Q: The target is a DUF596 domain-containing protein from Limnobaculum.

Target sequence: MDQFSYDENRRIFFEVLERLIKENRLKLHKKGELFSNSLDEQLTNFHREFPKTKDEMQDGLWFYFDECPAEPVWVLEDGSLEWA

Starting nanobody, numbered sequentially: QVQLQESGGGLVQAGGSLRLSCAASGTIISRNAVGWYRQAPGKERELVASISTGGTPRYADSVKGRFTISRDNAKNTVYLQMNSLKPEDTAVYYCAVPPSGTFGPFLPYLYWGQGTQVTVSS

Predicted complex (target, then binder):
């Protein structure tokens, strides 16, 4: 994947993420603690830390390290959280 | 199909060193990021080190300064040098490879090796 395609995938990732959170289908947390700040602040912080290059992303292994500032938790139909 | 083979595990005294290898036939190692995971009995599998195709390493805090990941693309092999080993490093160690260029909804599907046992005695 070239840098142009990486940049497009990164944009799409954040667009989909924002939609899911606004639709109350997903929340962000770190180590089990949900963020309490605004959605805009959460996304700005995540975007700031998100790898700028394909190489730094390590094909998605970056998401598994502590350097990744946010983890997903799914909101089920009954409103409960499905912790990964 | 992707087939990964770990080697280099064994029994070692605390403070000792081991070098693990992860190899595959073909080019899967040279074209993909590679992670080393470990799983101790009764615990979840955890990512301890990874290396990009370009050679950029990352480490879990629990192993920083003690473990070094490297790759030799000519040999289609990734290594994990483990120094200053502790009994809590005892685990089965697995190499894992995500599909190239994938970062779907956070967590990529991974191809796994069979694992190699590392046992650190006091």
């Amino acid at each position: 994947m070239d840098q142009f395609s990486y940049d497009e995938n990164r944009r799409i990732f954040f667009e989909v993420l924002e939609r899911l959170i606004k639709e109350n289908r997903l929340k962000l947390h770190k180590k089990g603690e949900l963020f309490s700040n605004s959605l805009d602040e959460q996304l700005t912080n995540f975007h700031r830390e998100f790898p700028k290059t394909k190489d730094e992303m390590q094909d998605g292994l970056w998401f598994y390290f502590d350097e990744c500032p946010a983890e997903p938790v799914w909101v089920l139909e009954d409103g409960s959280l499905e912790w990964a | 199909q992707v087939q990964l083979q770990e080697s280099g595990g064994g029994l070692v005294q605390a403070g000792g060193s081991l070098r693990l290898s992860c190899a595959a036939s073909g080019t899967i190692i040279s074209r993909n990021a590679v992670g080393w995971y470990r799983q101790a009995p009764g615990k979840e599998r955890e990512l301890v080190a990874s290396i990009s195709t370009g050679g950029t390493p990352r480490y879990a805090d629990s192993v920083k300064g003690r473990f070094t990941i490297s790759r030799d693309n000519a040999k289609n092999t990734v290594y994990l040098q483990m120094n200053s080993l502790k009994p809590e490093d005892t685990a089965v160690y697995y190499c894992a490879v995500p599909p190239s260029g994938t970062f779907g909804p956070f967590l990529p599907y991974l191809y796994w090796g069979q694992g190699t046992q590392v046992t650190v005695s006091s």

A: All structures and outcomes here are computed, so each verdict reflects a predicted interface and not a measured affinity.

Q: What do I51V and R58K do in CDR2?

A: The mutant scores above the starting design and becomes the current lead. Val51 makes a backbone hydrogen bond to target Gln58, which Ile51 only grazed. The binder's Lys58 keeps arginine's salt bridge to target Glu67 but gives up Glu56 and Trp62. The smaller side chains may let CDR2 settle closer, though neither can be credited alone.

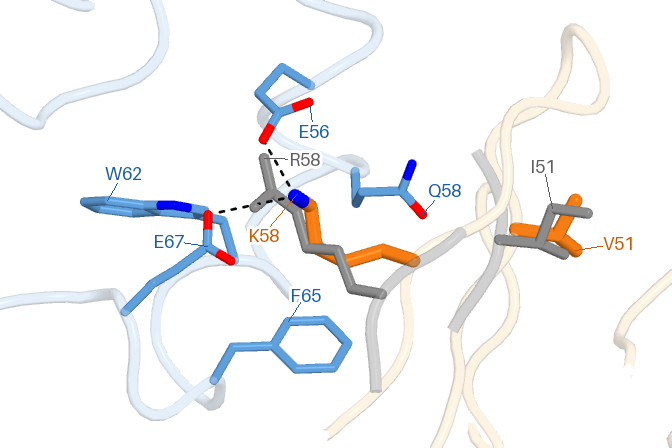
R58K and I51V near target Gln58, Phe65 and Glu67, with old side chains gray, new ones orange and target residues blue. Dashes in these pictures mark polar contacts in a single prediction; the text counts only contacts that most of the models share.

Q: What about S50Q and S52D, also in CDR2?

A: This scores far below the current lead, with no reliable binding arrangement predicted. Both serines hydrogen-bond to target Gln58, Ser52 through a backbone bond. Glutamine may be too long for position 50, and aspartate puts negative charge near target Asp55.

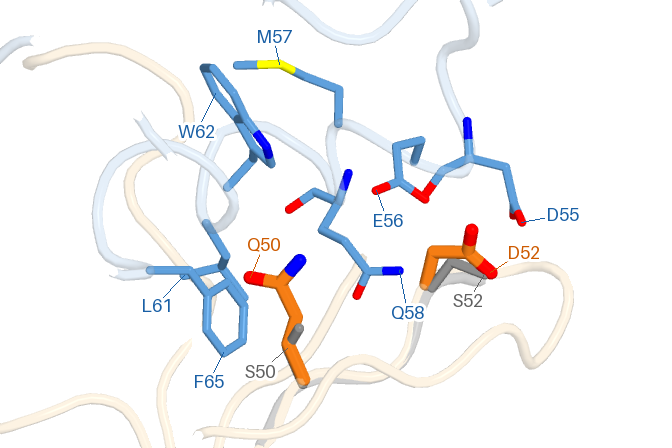
S50Q and S52D laid onto the earlier pose, near target Asp55 and Gln58.

Q: How do T102L and P108L fare in CDR3?

A: A weaker binder is expected. Leu102 reaches target Met1 and Tyr6 instead of Asn9, while Leu108 retains proline's backbone hydrogen bond to target Tyr64. Elsewhere, Val51 loses its bond to target Gln58 and Leu107 leaves Tyr64, so the added hydrophobic bulk may shift the fit.

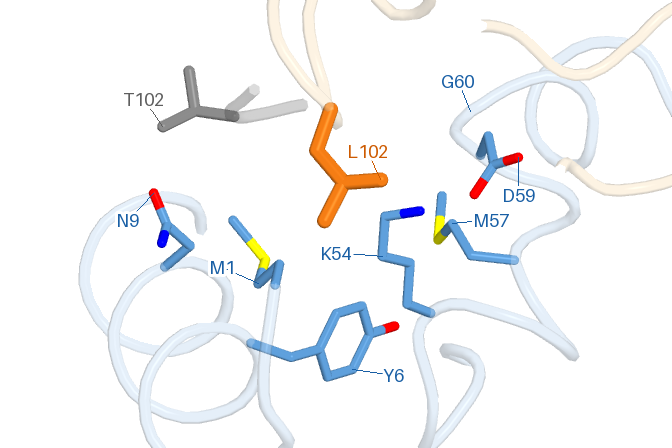
T102L beside target Met1, Tyr6 and Asn9.

Q: And N32Y in CDR1, with K58I?

A: The pair scores far below the current lead and cannot be placed confidently on the target. Isoleucine cannot form Lys58's salt bridge to target Glu67, and tyrosine adds a large ring where Asn32 only brushed target Asp59. Either could be responsible.

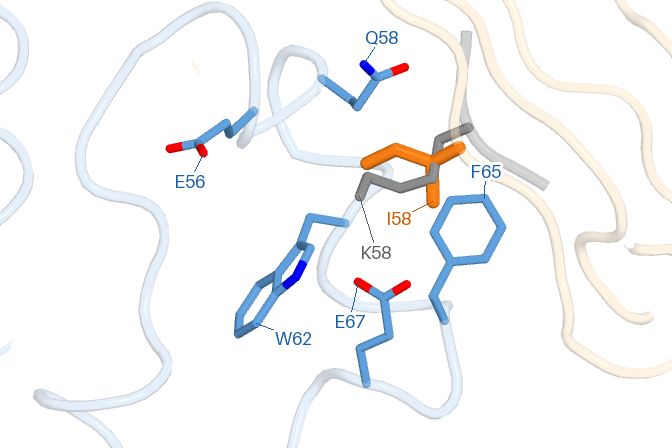
K58I near target Gln58, Phe65 and Glu67.

Q: What happens with S52L and P98L?

A: The mutant is expected to be a much weaker binder, and its position is uncertain. Leucine may crowd the polar spot where Ser52 meets target Gln58. Pro98 in CDR3 rests against target Asp59 and Leu61, and replacing its ring could also loosen the loop.

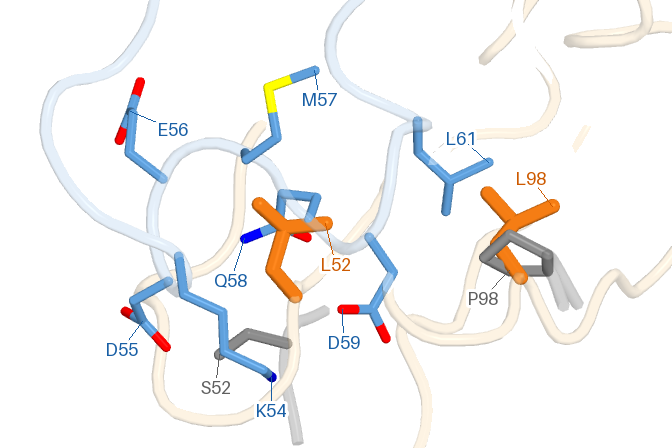
P98L and S52L laid onto the earlier pose, near target Gln58, Asp59 and Leu61.

Q: What comes of V51P with F103L?

A: It scores far below the current lead, and no dependable complex emerges. Proline lacks a backbone NH and could distort the strand where Val51 bonds to target Gln58. Phe103 in CDR3 sits in a largely aromatic pocket involving target Tyr6, Phe13, Phe50, Met57 and Phe63, which leucine may underfill.

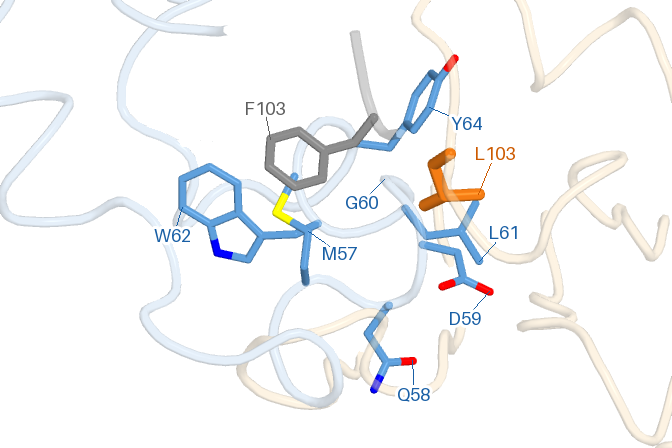
F103L laid onto the earlier pose, with target Met57, Gly60 and Tyr64.

Q: How about F103W and P105I?

A: A stronger binder is expected, and both mutations carry forward in the new current lead. Trp103 keeps phenylalanine's contacts and extends to target Asp59 and Gly60. Pro105 had no consistent partner, whereas Ile105 meets target Phe13, Val16 and Trp74. Both plausibly bury more nonpolar surface, but their shares are unknown.

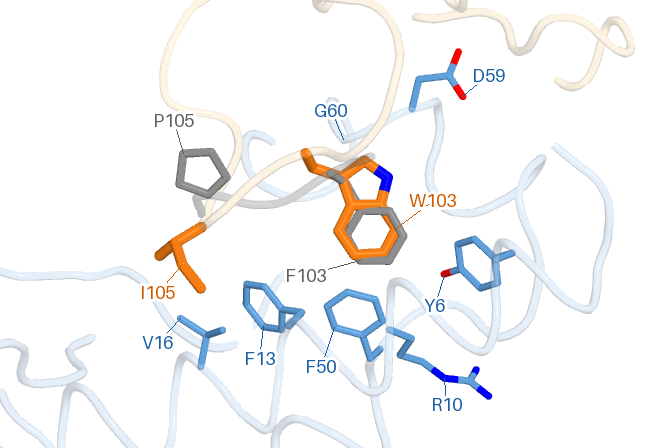
F103W and P105I among target Tyr6, Phe13, Val16 and Trp74.

Q: What do N32K and T56A give?

A: They score far below the current lead, without a trustworthy placement. Thr56 in CDR2 lies against target Asp55 and makes a backbone bond to Gln58, and alanine removes its hydroxyl. Lysine at 32 might seem suited to nearby target Asp59, so the old contacts explain this only partly.

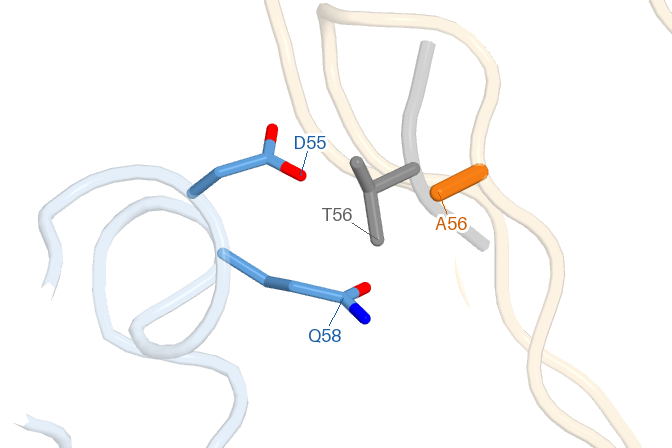
T56A beside target Asp55 and Gln58.

Q: Suppose two glycines change, with G54S and G104P?

A: The result is expected to be a much weaker binder. Ser54 gains a hydrogen bond to target Asp55, and Pro104 meets target Phe63 and Tyr64, where glycine only skimmed Phe13. However, Trp103 loses target Asp59 and Gly60, and Ile105 loses Trp74. A rigid proline between them may disturb both.

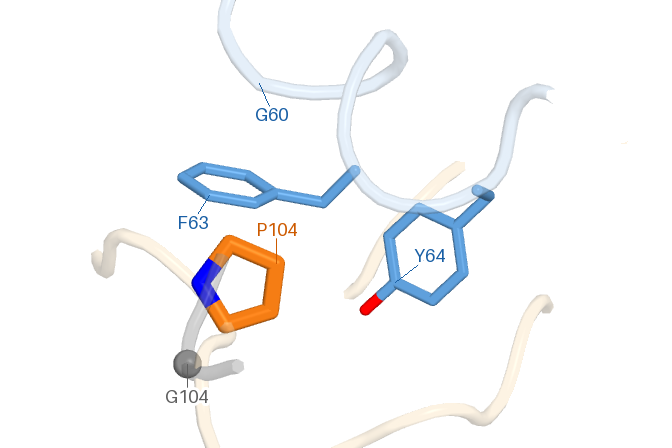
G104P with the old binder laid onto the new pose, near target Gly60, Phe63 and Tyr64.

Q: Where does R31I with I105P land?

A: Below the current lead. Ile31 in CDR1 loses arginine's faint contact with target Asp59. Restoring proline at 105 gives up target Val16 and Trp74 and leaves Phe13 hardly engaged. That fits a need for hydrophobic reach here, although R31I may contribute.

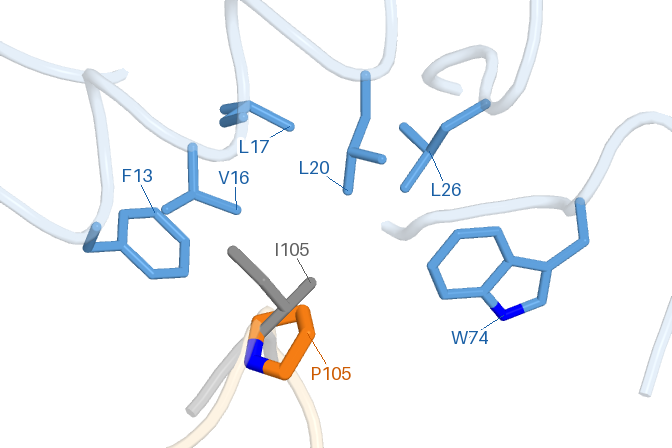
I105P facing target Phe13, Val16 and Trp74.

Q: What about T56S and T102S?

A: The mutant scores level with the current lead, which stays in place. Ser56 keeps threonine's contacts and adds a hydrogen bond to target Asp55. Ser102 loses only a marginal touch on target Asn9. Neither methyl group appears essential.

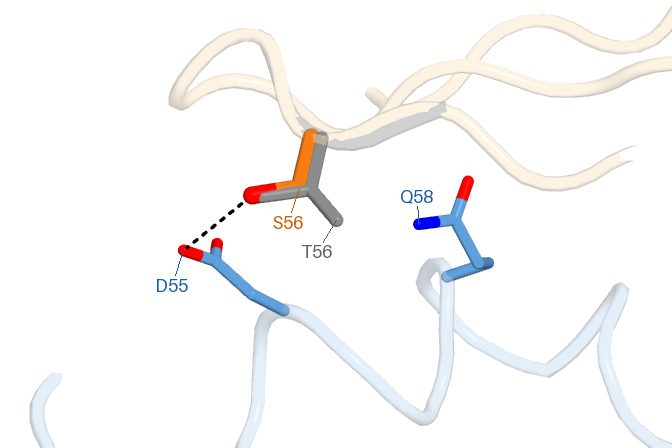
T56S beside target Asp55 and Gln58.

Q: And T53S with G104P?

A: This one scores far below the current lead. Ser53 preserves threonine's hydrogen bond to target Lys54, while Pro104 finds no steady partner. The binder's Leu47 and Ser50 lose target Leu61, and Ser52 no longer nestles against Asp55, suggesting a wider shift in the interface.

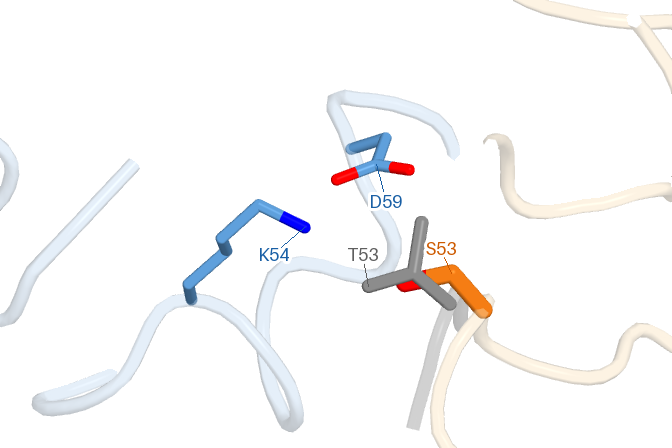
T53S near target Lys54 and Asp59.

Q: What if T102S accompanies G104P?

A: It is expected to be a weaker binder. Both positions remain marginal, near target Asn9 and Phe13, but Trp103 loses target Asp59 and Gly60, and Ile105 loses Phe13. T102S was tolerated alongside T56S, and every G104P mutant has fallen behind, so the loop probably needs glycine's flexibility.

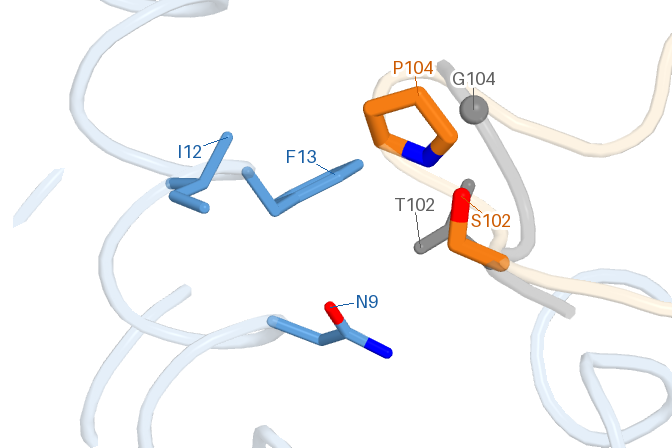
G104P and T102S near target Asn9, Ile12 and Phe13.

Q: How do T56S and L107G do?

A: Together they score above the current lead and replace it. Ser56 again hydrogen-bonds to target Asp55. Gly107 in CDR3 surrenders most of leucine's contact with target Gly60, Leu61, Phe63 and Tyr64, but Phe106 takes over the backbone bond to Tyr64. Phe106 also trades target Phe13 for Leu26, and Ile105 trades Trp74 for Pro72. Glycine may let the loop reseat, though it never appears without T56S.

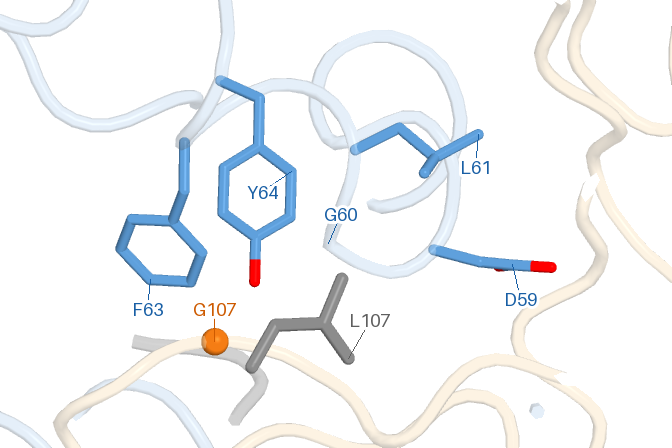
L107G beside target Gly60, Leu61, Phe63 and Tyr64.

Q: What is the effect of S50L and W103S?

A: A much weaker binder is expected, with no convincing docked structure. Leucine cannot make Ser50's side-chain hydrogen bond to target Gln58, and serine would leave Trp103's pocket largely empty. Either loss could be costly.

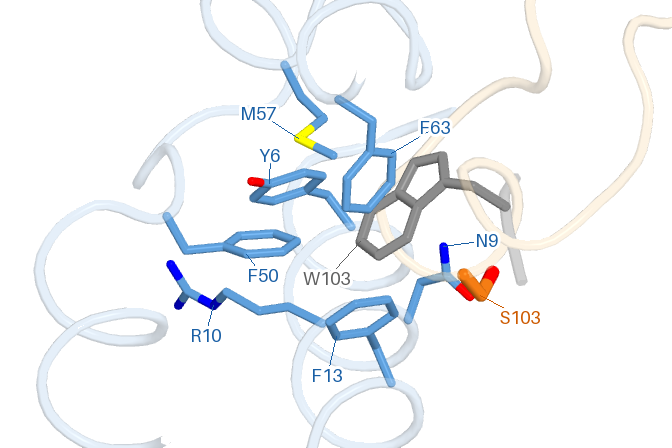
W103S laid onto the earlier pose, among target Tyr6, Phe13, Phe50 and Phe63.

Q: What about G101Y and P108I in CDR3?

A: They score far below the current lead, leaving the complex unresolved. Gly101 lies just beside target Met1 and Asp59, where a tyrosine may not fit. Pro108 rests on target Gly60 and Tyr64, and isoleucine could alter both that fit and the loop's shape.

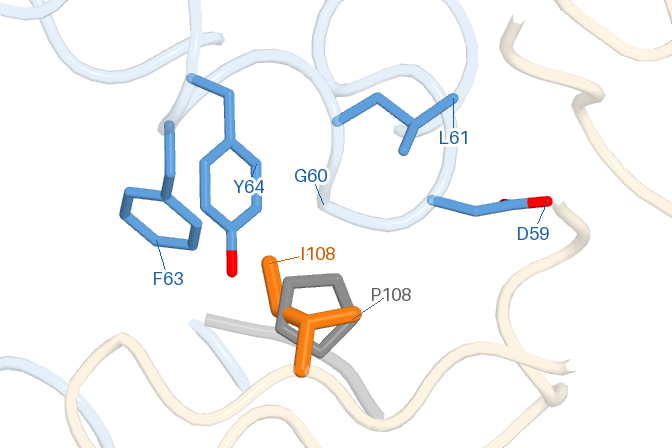
P108I near target Gly60 and Tyr64.

Q: How does S52D fare with I105T?

A: The mutant is expected to be a much weaker binder, and its placement is unreliable. Ser52 hydrogen-bonds to target Asp55, which would probably repel an aspartate. Threonine brings a hydroxyl into Ile105's greasy surroundings, including target Phe13, Val16, Leu17 and Leu26.

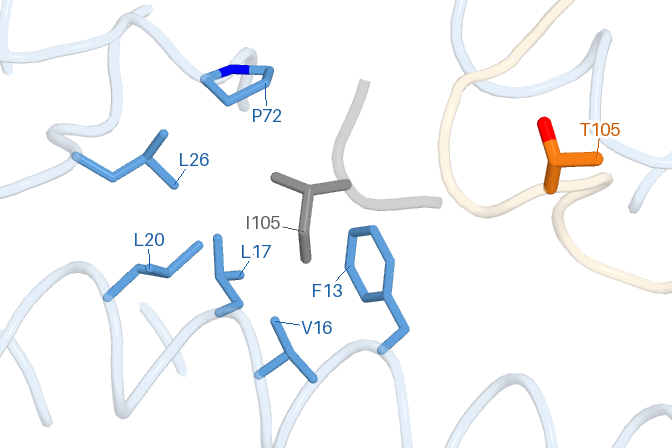
I105T laid onto the earlier pose, near target Phe13, Val16, Leu17 and Leu26.

Q: And histidines in CDR2, with S52H and T53H?

A: The pair scores far below the current lead. His52 hydrogen-bonds to target Asp59 but loses serine's bonds to Asp55 and Gln58, while His53 loses threonine's light touch on Asp59. Ser56 also lets go of target Asp55. The rings may be too bulky for this polar network.

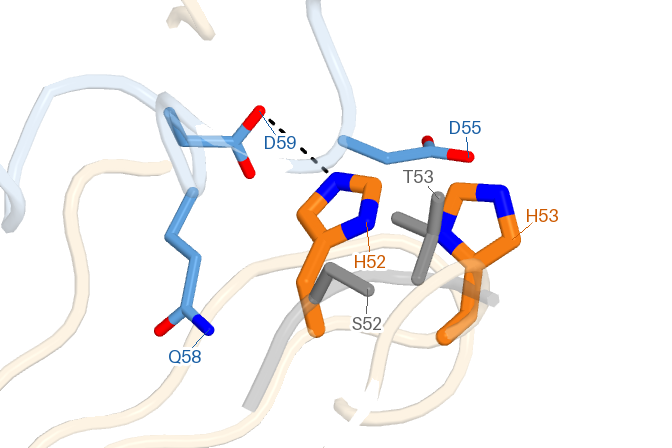
S52H and T53H near target Asp55, Gln58 and Asp59.

Q: What do W103Y and I105V do?

A: This mutant scores below the current lead. Tyr103 still meets target Met57 and Phe63 but loses Tyr6, Asn9, Arg10, Phe13 and Phe50. Val105 keeps target Leu26 and moves toward Leu20 and Trp74, away from Phe13, Val16 and Leu17. Even these conservative changes seem to draw CDR3 off the target's helix.

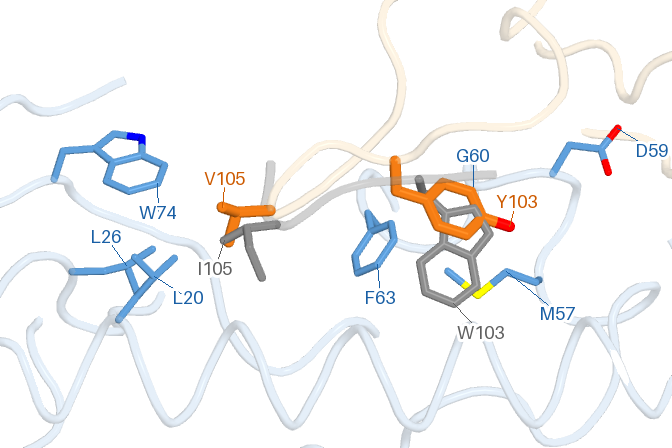
W103Y and I105V with target Leu20, Leu26, Met57 and Phe63.

Q: Which design is best overall?

A: The one carrying I51V, T56S, R58K, F103W, P105I and L107G. It scores far above the start, and its predicted interface is confident.

Final sequence: QVQLQESGGGLVQAGGSLRLSCAASGTIISRNAVGWYRQAPGKERELVASVSTGGSPKYADSVKGRFTISRDNAKNTVYLQMNSLKPEDTAVYYCAVPPSGTWGIFGPYLYWGQGTQVTVSS

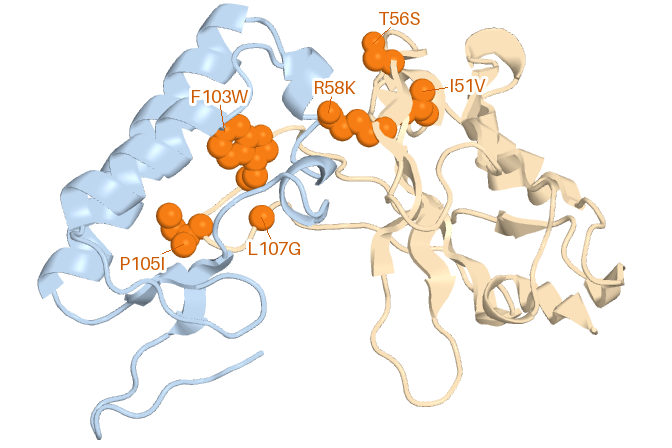
The final complex, with the target pale blue, the binder pale orange and side chains that differ from the start as orange spheres.

Q: What does this target want from a binder?

A: The predictions favor a hydrophobic CDR3, with tryptophan at 103 in the pocket around target Phe13, Phe50 and Phe63, isoleucine at 105 against Val16 and Leu17, and phenylalanine at 106 against Pro72 and Trp74. Glycines at 104 and 107 and prolines at 98 and 108 appear to shape that loop.

In CDR2, they favor serines at 50, 52 and 56 for hydrogen bonds to target Asp55 and Gln58, valine at 51, and lysine at 58 opposite target Glu67. Ala33 and framework Leu47 add support at target Asp59 and Tyr64, respectively.

They disfavor bulk at 50, bulk or negative charge at 52, proline at 104, and small or polar residues at 103 and 105. Because the mutations came in pairs, these preferences for single positions remain inferences.